Interviewer: The target is a putative pre-16S rRNA nuclease from Mollicutes, with this sequence: MIYLGLDLGEVTLGMAKSDSGIVAEALKTFRFPRNHYIKALDYLEIYLQEHKIDVVVLGLPKHMHDEIGEKAKTVMRFKSRLEKRTSAKIVLWDERLTTIQATKTLKAANLSSQKIKTSKDSLAAVLILQNYLDYKGESND

The starting binder is a nanobody: QLQLVESGGGLVQAGGSMRLSCAASRQIVIHIMGWHRQAPGKQRELVAKILLGNIDYADSVKGRFTISRDNTKNTVYLQMNSLKVEDTAVYYCAARGLFNGEHYWGQGTQVTVSS

In silico complex, binder last:
Amino acid sequence: MIYLGLDLGEVTLGMAKSDSGIVAEALKTFRFPRNHYIKALDYLEIYLQEHKIDVVVLGLPKHMHDEIGEKAKTVMRFKSRLEKRTSAKIVLWDERLTTIQATKTLKAANLSSQKIKTSKDSLAAVLILQNYLDYKGESND
Amino acid sequence: QLQLVESGGGLVQAGGSMRLSCAASRQIVIHIMGWHRQAPGKQRELVAKILLGNIDYADSVKGRFTISRDNTKNTVYLQMNSLKVEDTAVYYCAARGLFNGEHYWGQGTQVTVSS
């Protein structure tokens, strides 16, 4: 099965792919005008078909107190809209603890956000996808 | 438990080249991978580190050493060119997990640069 990891922002769609279902690799970030999510959906519809993606892992940003914020609602709407355009399975994956822990580790290793600025969205998508793949691998034992 | 095994060290003449390899026991995609070295009588120092294409080098090795990784083989490399006697050290592979913050170290491999 072929997996695609997504990190949806207001102007960027971070992307990562796994052909093996074991190892995630970064893809080029797709950029679109602020809040024009239809452009990201149009792009993904073509990408999912051309690359025969079976599973989409879409990061779900939640607030620390399990409250659903505006960003999470946007992601849920995006999922619903994308489902109408593809046969691929779309999985929401909670990213709040993953992001916090990774940020702590990056700071401790003196890897500033500035030094990874050009790959920030790709980094988030890779982290989302790889975290999901590692979890899935453990569950299949 | 992530295990790291270095290889490729040995004796080389000054001006020569050598490539170190570090094999990991599982995926390293979400790990900060790096090379450190410890010369006799000195403290261990960072040589290079890599995370998803973001690379940092120590000033003393910039332009001479190249770190790279192959995530499909769970392997990290250090290409060392224009070697100097002062590059003589035990070289250690290191990893730090992004999500658990844990540190993992290899056993080290000796690099000796003769004049």

Which part of the target matters here?

Designer: The site is mostly helical. One stretch includes Ala102, Thr105, Leu106, Ala108 and Ala109, and another runs from nonpolar Leu123, Val126 and Leu127 to polar Gln130, Asn131 and Asp134. Numbering is sequential along each chain, with no antibody scheme. All structures and binding effects here are computed, not measured.

Interviewer: What does L52D do in the binder's CDR2?

Designer: The start has no reliable pose, so Leu52 has no assignable partners. The mutant is predicted to bind worse. Its placement is also uncertain, so contacts cannot explain the cost of this charge.

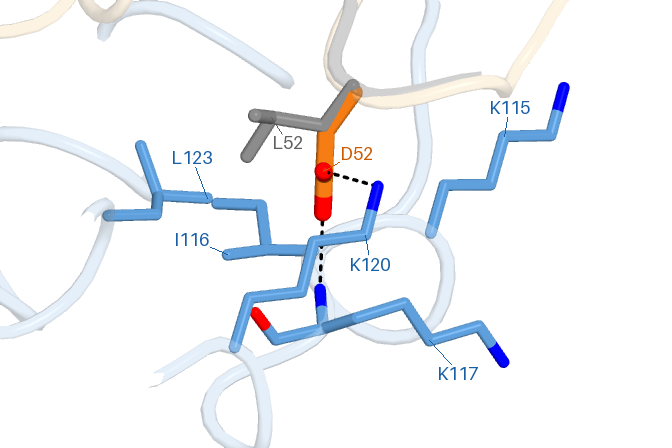
L52D with the binders superimposed, showing the old side chain in gray, the new in orange, and target Lys115, Ile116, Lys117, Lys120 and Leu123 in blue. Throughout, dashed lines are the polar contacts of just the one model drawn; the text goes by what most predictions agree on, which may be fewer bonds.

Interviewer: And L98V, in CDR3?

Designer: Leu98's partners are likewise unknown. The design scores about level with the start, which remains the incumbent. The shorter side chain alone does not settle the pose.

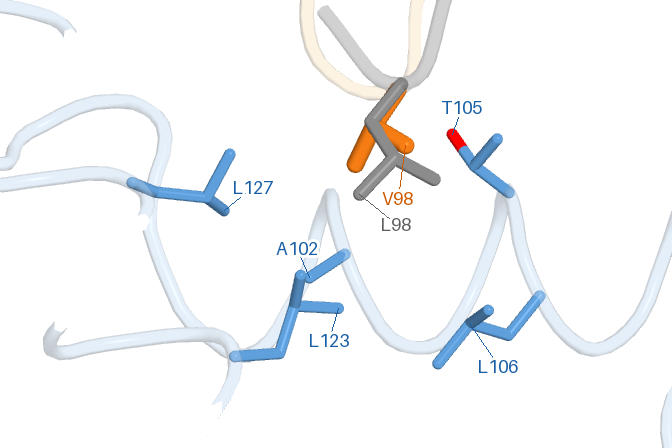
L98V with target Ala102, Thr105, Leu106, Leu123 and Leu127.

Interviewer: What about N100H+G101Q in the same loop?

Designer: Neither Asn100 nor Gly101 has defined contacts. The pair is disfavored by the calculation. Both side chains grow, but without a dependable pose I cannot blame either.

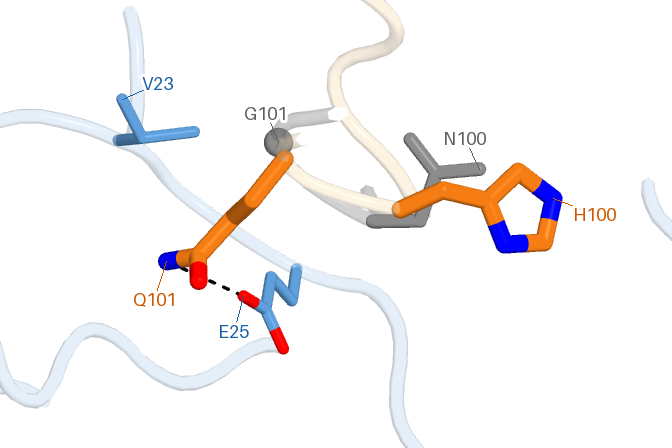
N100H+G101Q with the binders superimposed, beside target Val23 and Glu25.

Interviewer: How does D56G+G101R fare?

Designer: It removes a negative charge from CDR2 and adds a positive one to CDR3, at positions with no known partners. It scores below the start. The binder still has no clear placement, leaving the cause open.

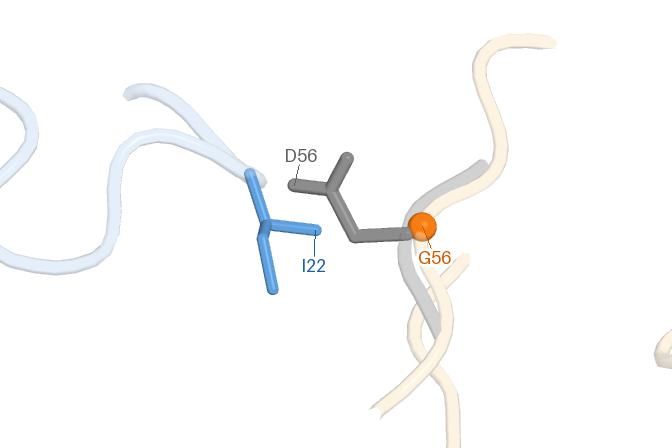
D56G with the binders superimposed, beside target Ile22.

Interviewer: What happens with L52V+L98V?

Designer: Both leucines, their contacts still undefined, become valines. This design is predicted to bind better and becomes the incumbent. A pose emerges, with Val52 against target Leu123 and Val126, and Val98 against target Leu106, plausibly burying nonpolar surface. Since L98V alone makes no difference, L52V seems to matter in this background, by itself or through the pairing.

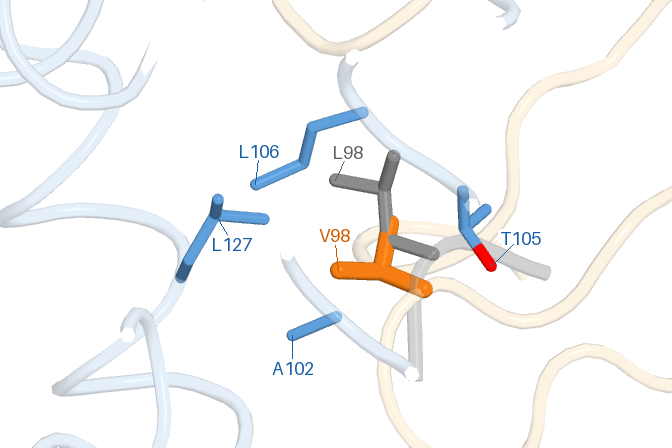
L98V with target Ala102, Thr105, Leu106 and Leu127.

Interviewer: What about R96S in CDR3?

Designer: The binder's Arg96 lies against target Thr105. With serine, the modelled interface deteriorates. Ser96 keeps no consistent contact, probably because it is too short to replace the packing of arginine's long stem.

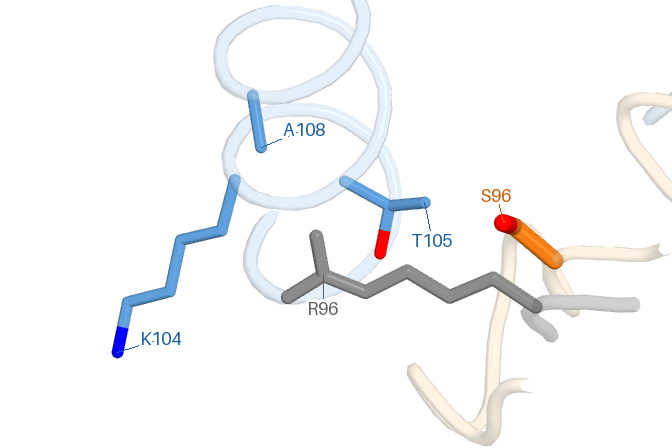
R96S with target Lys104, Thr105 and Ala108.

Interviewer: And V52M+G101R?

Designer: Val52 rests on target Leu123 and Val126, while Gly101 only grazes target Thr105. The design scores far below the incumbent and loses its defined pose. Methionine may fit poorly, or arginine may disturb CDR3, but the two effects cannot be separated.

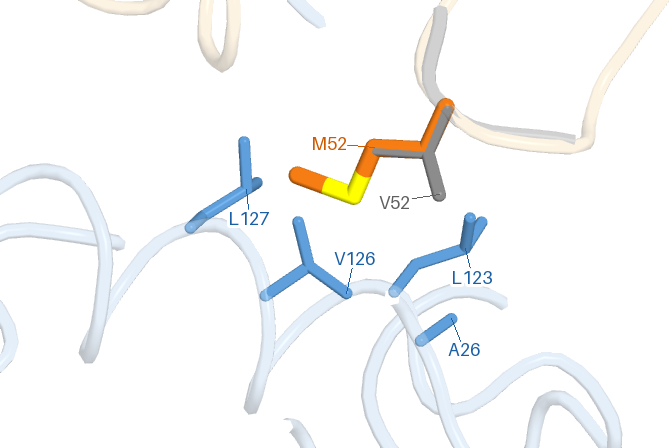
V52M overlaid on the earlier pose, with target Ala26, Leu123, Val126 and Leu127.

Interviewer: What does I30T do in CDR1?

Designer: Ile30 sits against target Leu127 and Gln130. The mutation is predicted to stabilize the complex and is carried forward. Thr30 keeps both partners, and the binder's Asn54 gains a hydrogen bond to the backbone of target Ala109. Threonine is branched like isoleucine but smaller and more polar, which may suit this border between nonpolar and polar surface and let the binder sit differently.

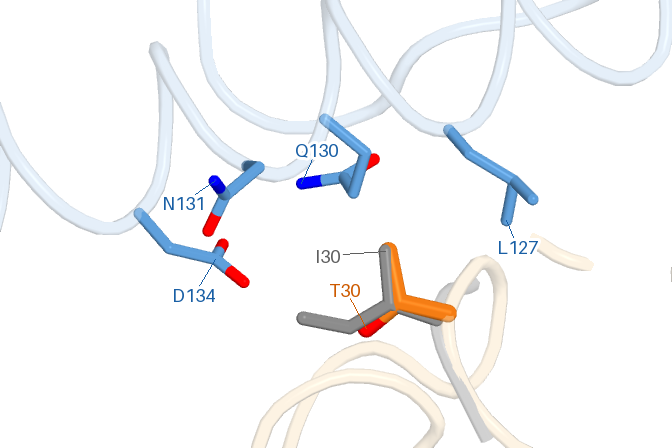
I30T with target Leu127, Gln130, Asn131 and Asp134.

Interviewer: How about G101D?

Designer: The binder's Gly101 brushes target Gln101 and Thr105. Predicted binding is essentially unchanged, so glycine stays. Asp101 packs against target Gln101 and hydrogen-bonds to Thr105, but the cost of taking water away from a carboxylate may cancel that gain.

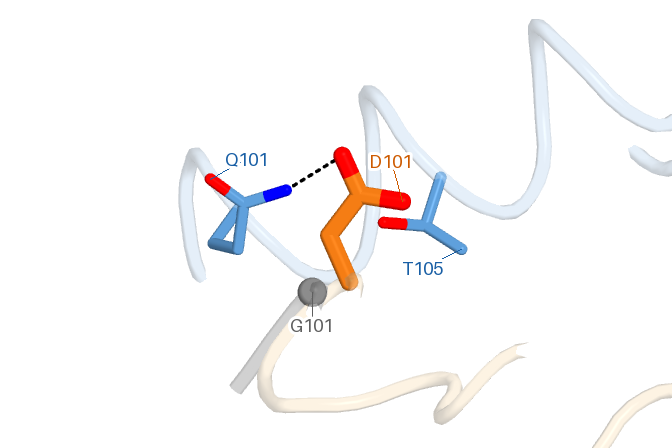
G101D with target Gln101 and Thr105.

Interviewer: What comes of Q27H+V29L in CDR1?

Designer: Both original residues touch target Gln130, and Gln27 also packs against and hydrogen-bonds to target Asp134. The pair is predicted to bind worse. His27 preserves those contacts and Leu29 additionally reaches target Val23 and Ala24, yet the binder's Asn54 loses its bond to target Ala109. Extra bulk may shift the binder, though neither mutation is tested alone.

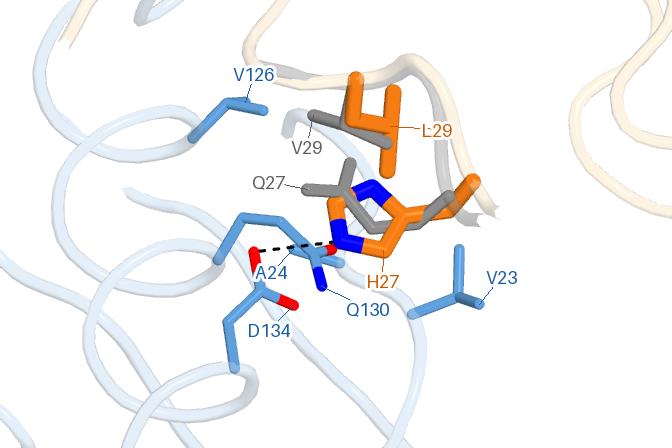
Q27H+V29L with target Val23, Ala24, Val126, Gln130 and Asp134.

Interviewer: And F99N in CDR3?

Designer: Phe99 nestles among the target's Arg96, Leu97, Leu127 and Asn131. The design scores about the same and is not kept. Asn99 hydrogen-bonds to target Asn131, and other contacts rearrange. The binder's Lys49 moves its backbone partner from target Ala108 to Ala109, and Leu51 meets target Leu123. Meanwhile, binder Ile32 leaves target Thr105 and binder Asn54 loses its bond. The gains and losses apparently balance.

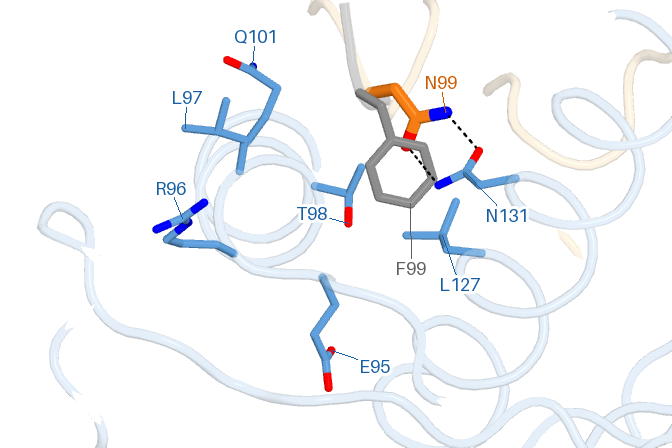
F99N with target Glu95, Arg96, Leu97, Thr98, Gln101, Leu127 and Asn131.

Interviewer: What does G101A do?

Designer: It adds a methyl group where glycine skims target Gln101 and Thr105. The calculation has no real preference, and the incumbent stands. Ala101 makes only glancing contact with target Gln101, suggesting a position at the rim.

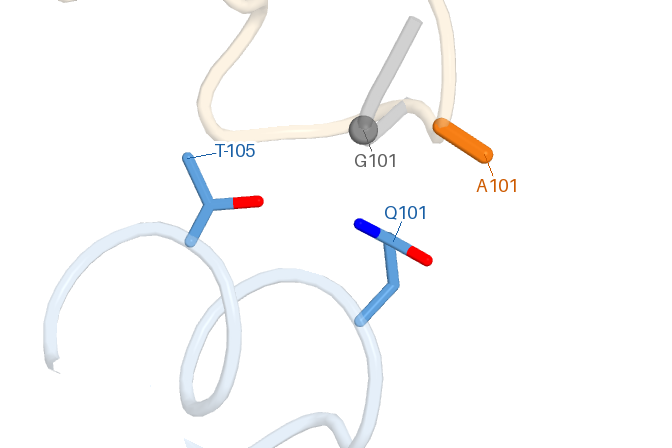
G101A with target Gln101 and Thr105.

Interviewer: How does I32T fare in CDR1?

Designer: Ile32 presses against target Thr105 and Ala109. The mutation is predicted to destabilize the complex greatly, and no reliable pose remains. The likely reason is that this helix face needs a larger, nonpolar partner. The same substitution is favored at position 30, so its value depends on the surroundings.

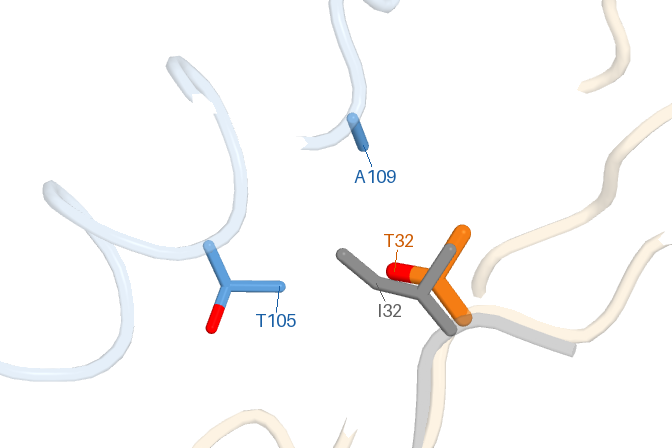
I32T with target Thr105 and Ala109.

Interviewer: What about Q27N+R96L?

Designer: Gln27 contacts target Gln130 and hydrogen-bonds to Asp134, while the binder's Arg96 leans on target Thr105. The result is a near tie in the calculation, and neither mutation is kept. Asn27 only grazes target Ile22, Gln130 and Asp134, but Leu96 still packs against Thr105. Binder Leu51 gains target Leu123, and binder Asn54 loses its bond to Ala109. Set beside R96S, this hints that bulk matters more than charge at 96, although the paired mutation clouds the comparison.

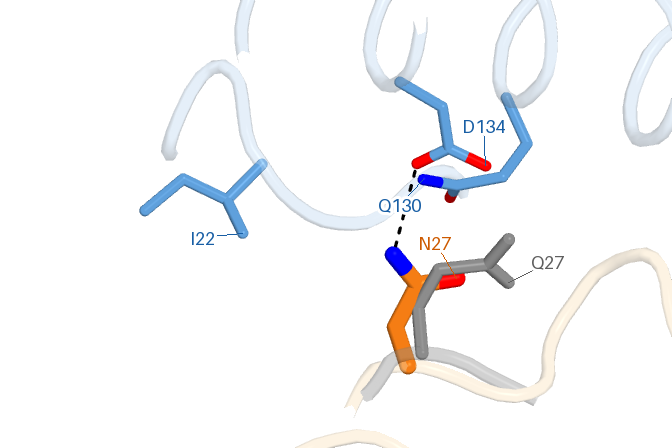
Q27N with target Ile22, Gln130 and Asp134.

Interviewer: And V52L in CDR2?

Designer: Val52 contacts target Leu123 and Val126, and the mutation restores the starting residue. The modelled interface improves greatly, making this the incumbent. Leu52 lies against target Leu123 and Leu127. Binder Ile32 adds target Ala108, and binder Leu51 adds target Ala109 and Leu111. The longer side chain may seat CDR2 more snugly across the site. That appears to depend on Thr30, since with Ile30 and Val98 it is valine that scores higher at 52.

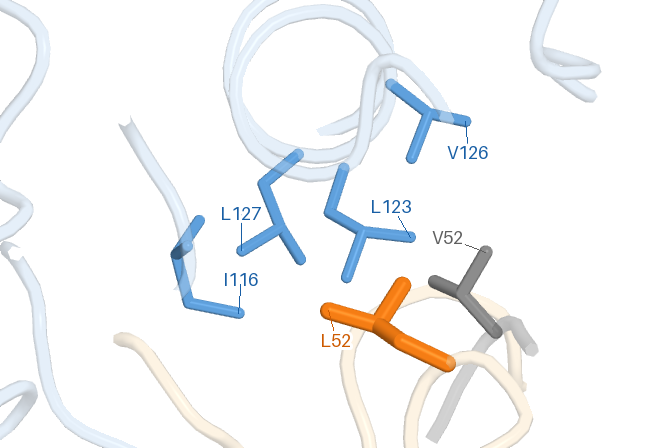
V52L with target Ile116, Leu123, Val126 and Leu127.

Interviewer: Which design comes out best overall?

Designer: The start with I30T+L98V, which is predicted to bind far better than the start itself: QLQLVESGGGLVQAGGSMRLSCAASRQIVTHIMGWHRQAPGKQRELVAKILLGNIDYADSVKGRFTISRDNTKNTVYLQMNSLKVEDTAVYYCAARGVFNGEHYWGQGTQVTVSS

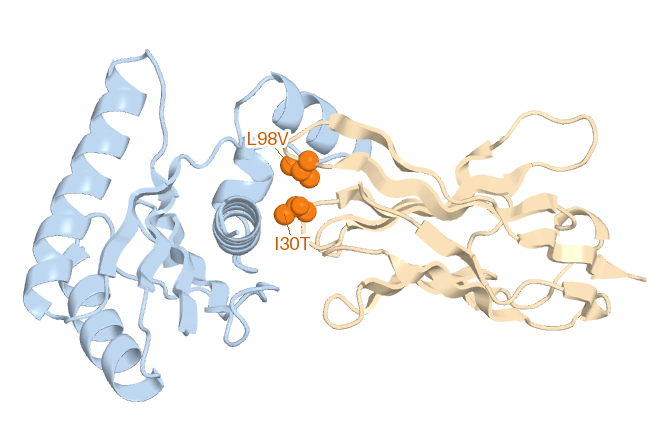
The whole final complex, with the target pale blue, the binder pale orange and the side chains of I30T+L98V as orange spheres.

Interviewer: So what does this target want from a binder?

Designer: The predictions favor a nonpolar core: binder Ile32 on target Thr105, Ala108 and Ala109, Leu51 on target Ala109 and Leu111, and Leu52 on target Leu123 and Leu127. Binder Val98 covers target Ala102, Thr105 and Leu106. A small, partly polar Thr30 is favored beside target Leu127 and Gln130, and positions 30 and 52 are best judged together.

Hydrogen bonds surround that core in the model. Binder Lys49 and Asn54 reach the target backbone at Ala108 and Ala109, Asp56 reaches target Asn110, and Gln27 reaches target Asp134. In CDR3, Arg96 and the Gly97 backbone bond to target Thr105, and Val98 pairs backbone to backbone with target Ala102. Most of these bonds are not tested individually.

The calculation tolerates alanine or aspartate at binder position 101 and asparagine at 99, without rewarding them. It disfavors threonine at 32, serine at 96 and aspartate at 52. It also disfavors Q27H+V29L and every pair tried with glutamine or arginine at 101, though no single mutation in those pairs can take the blame.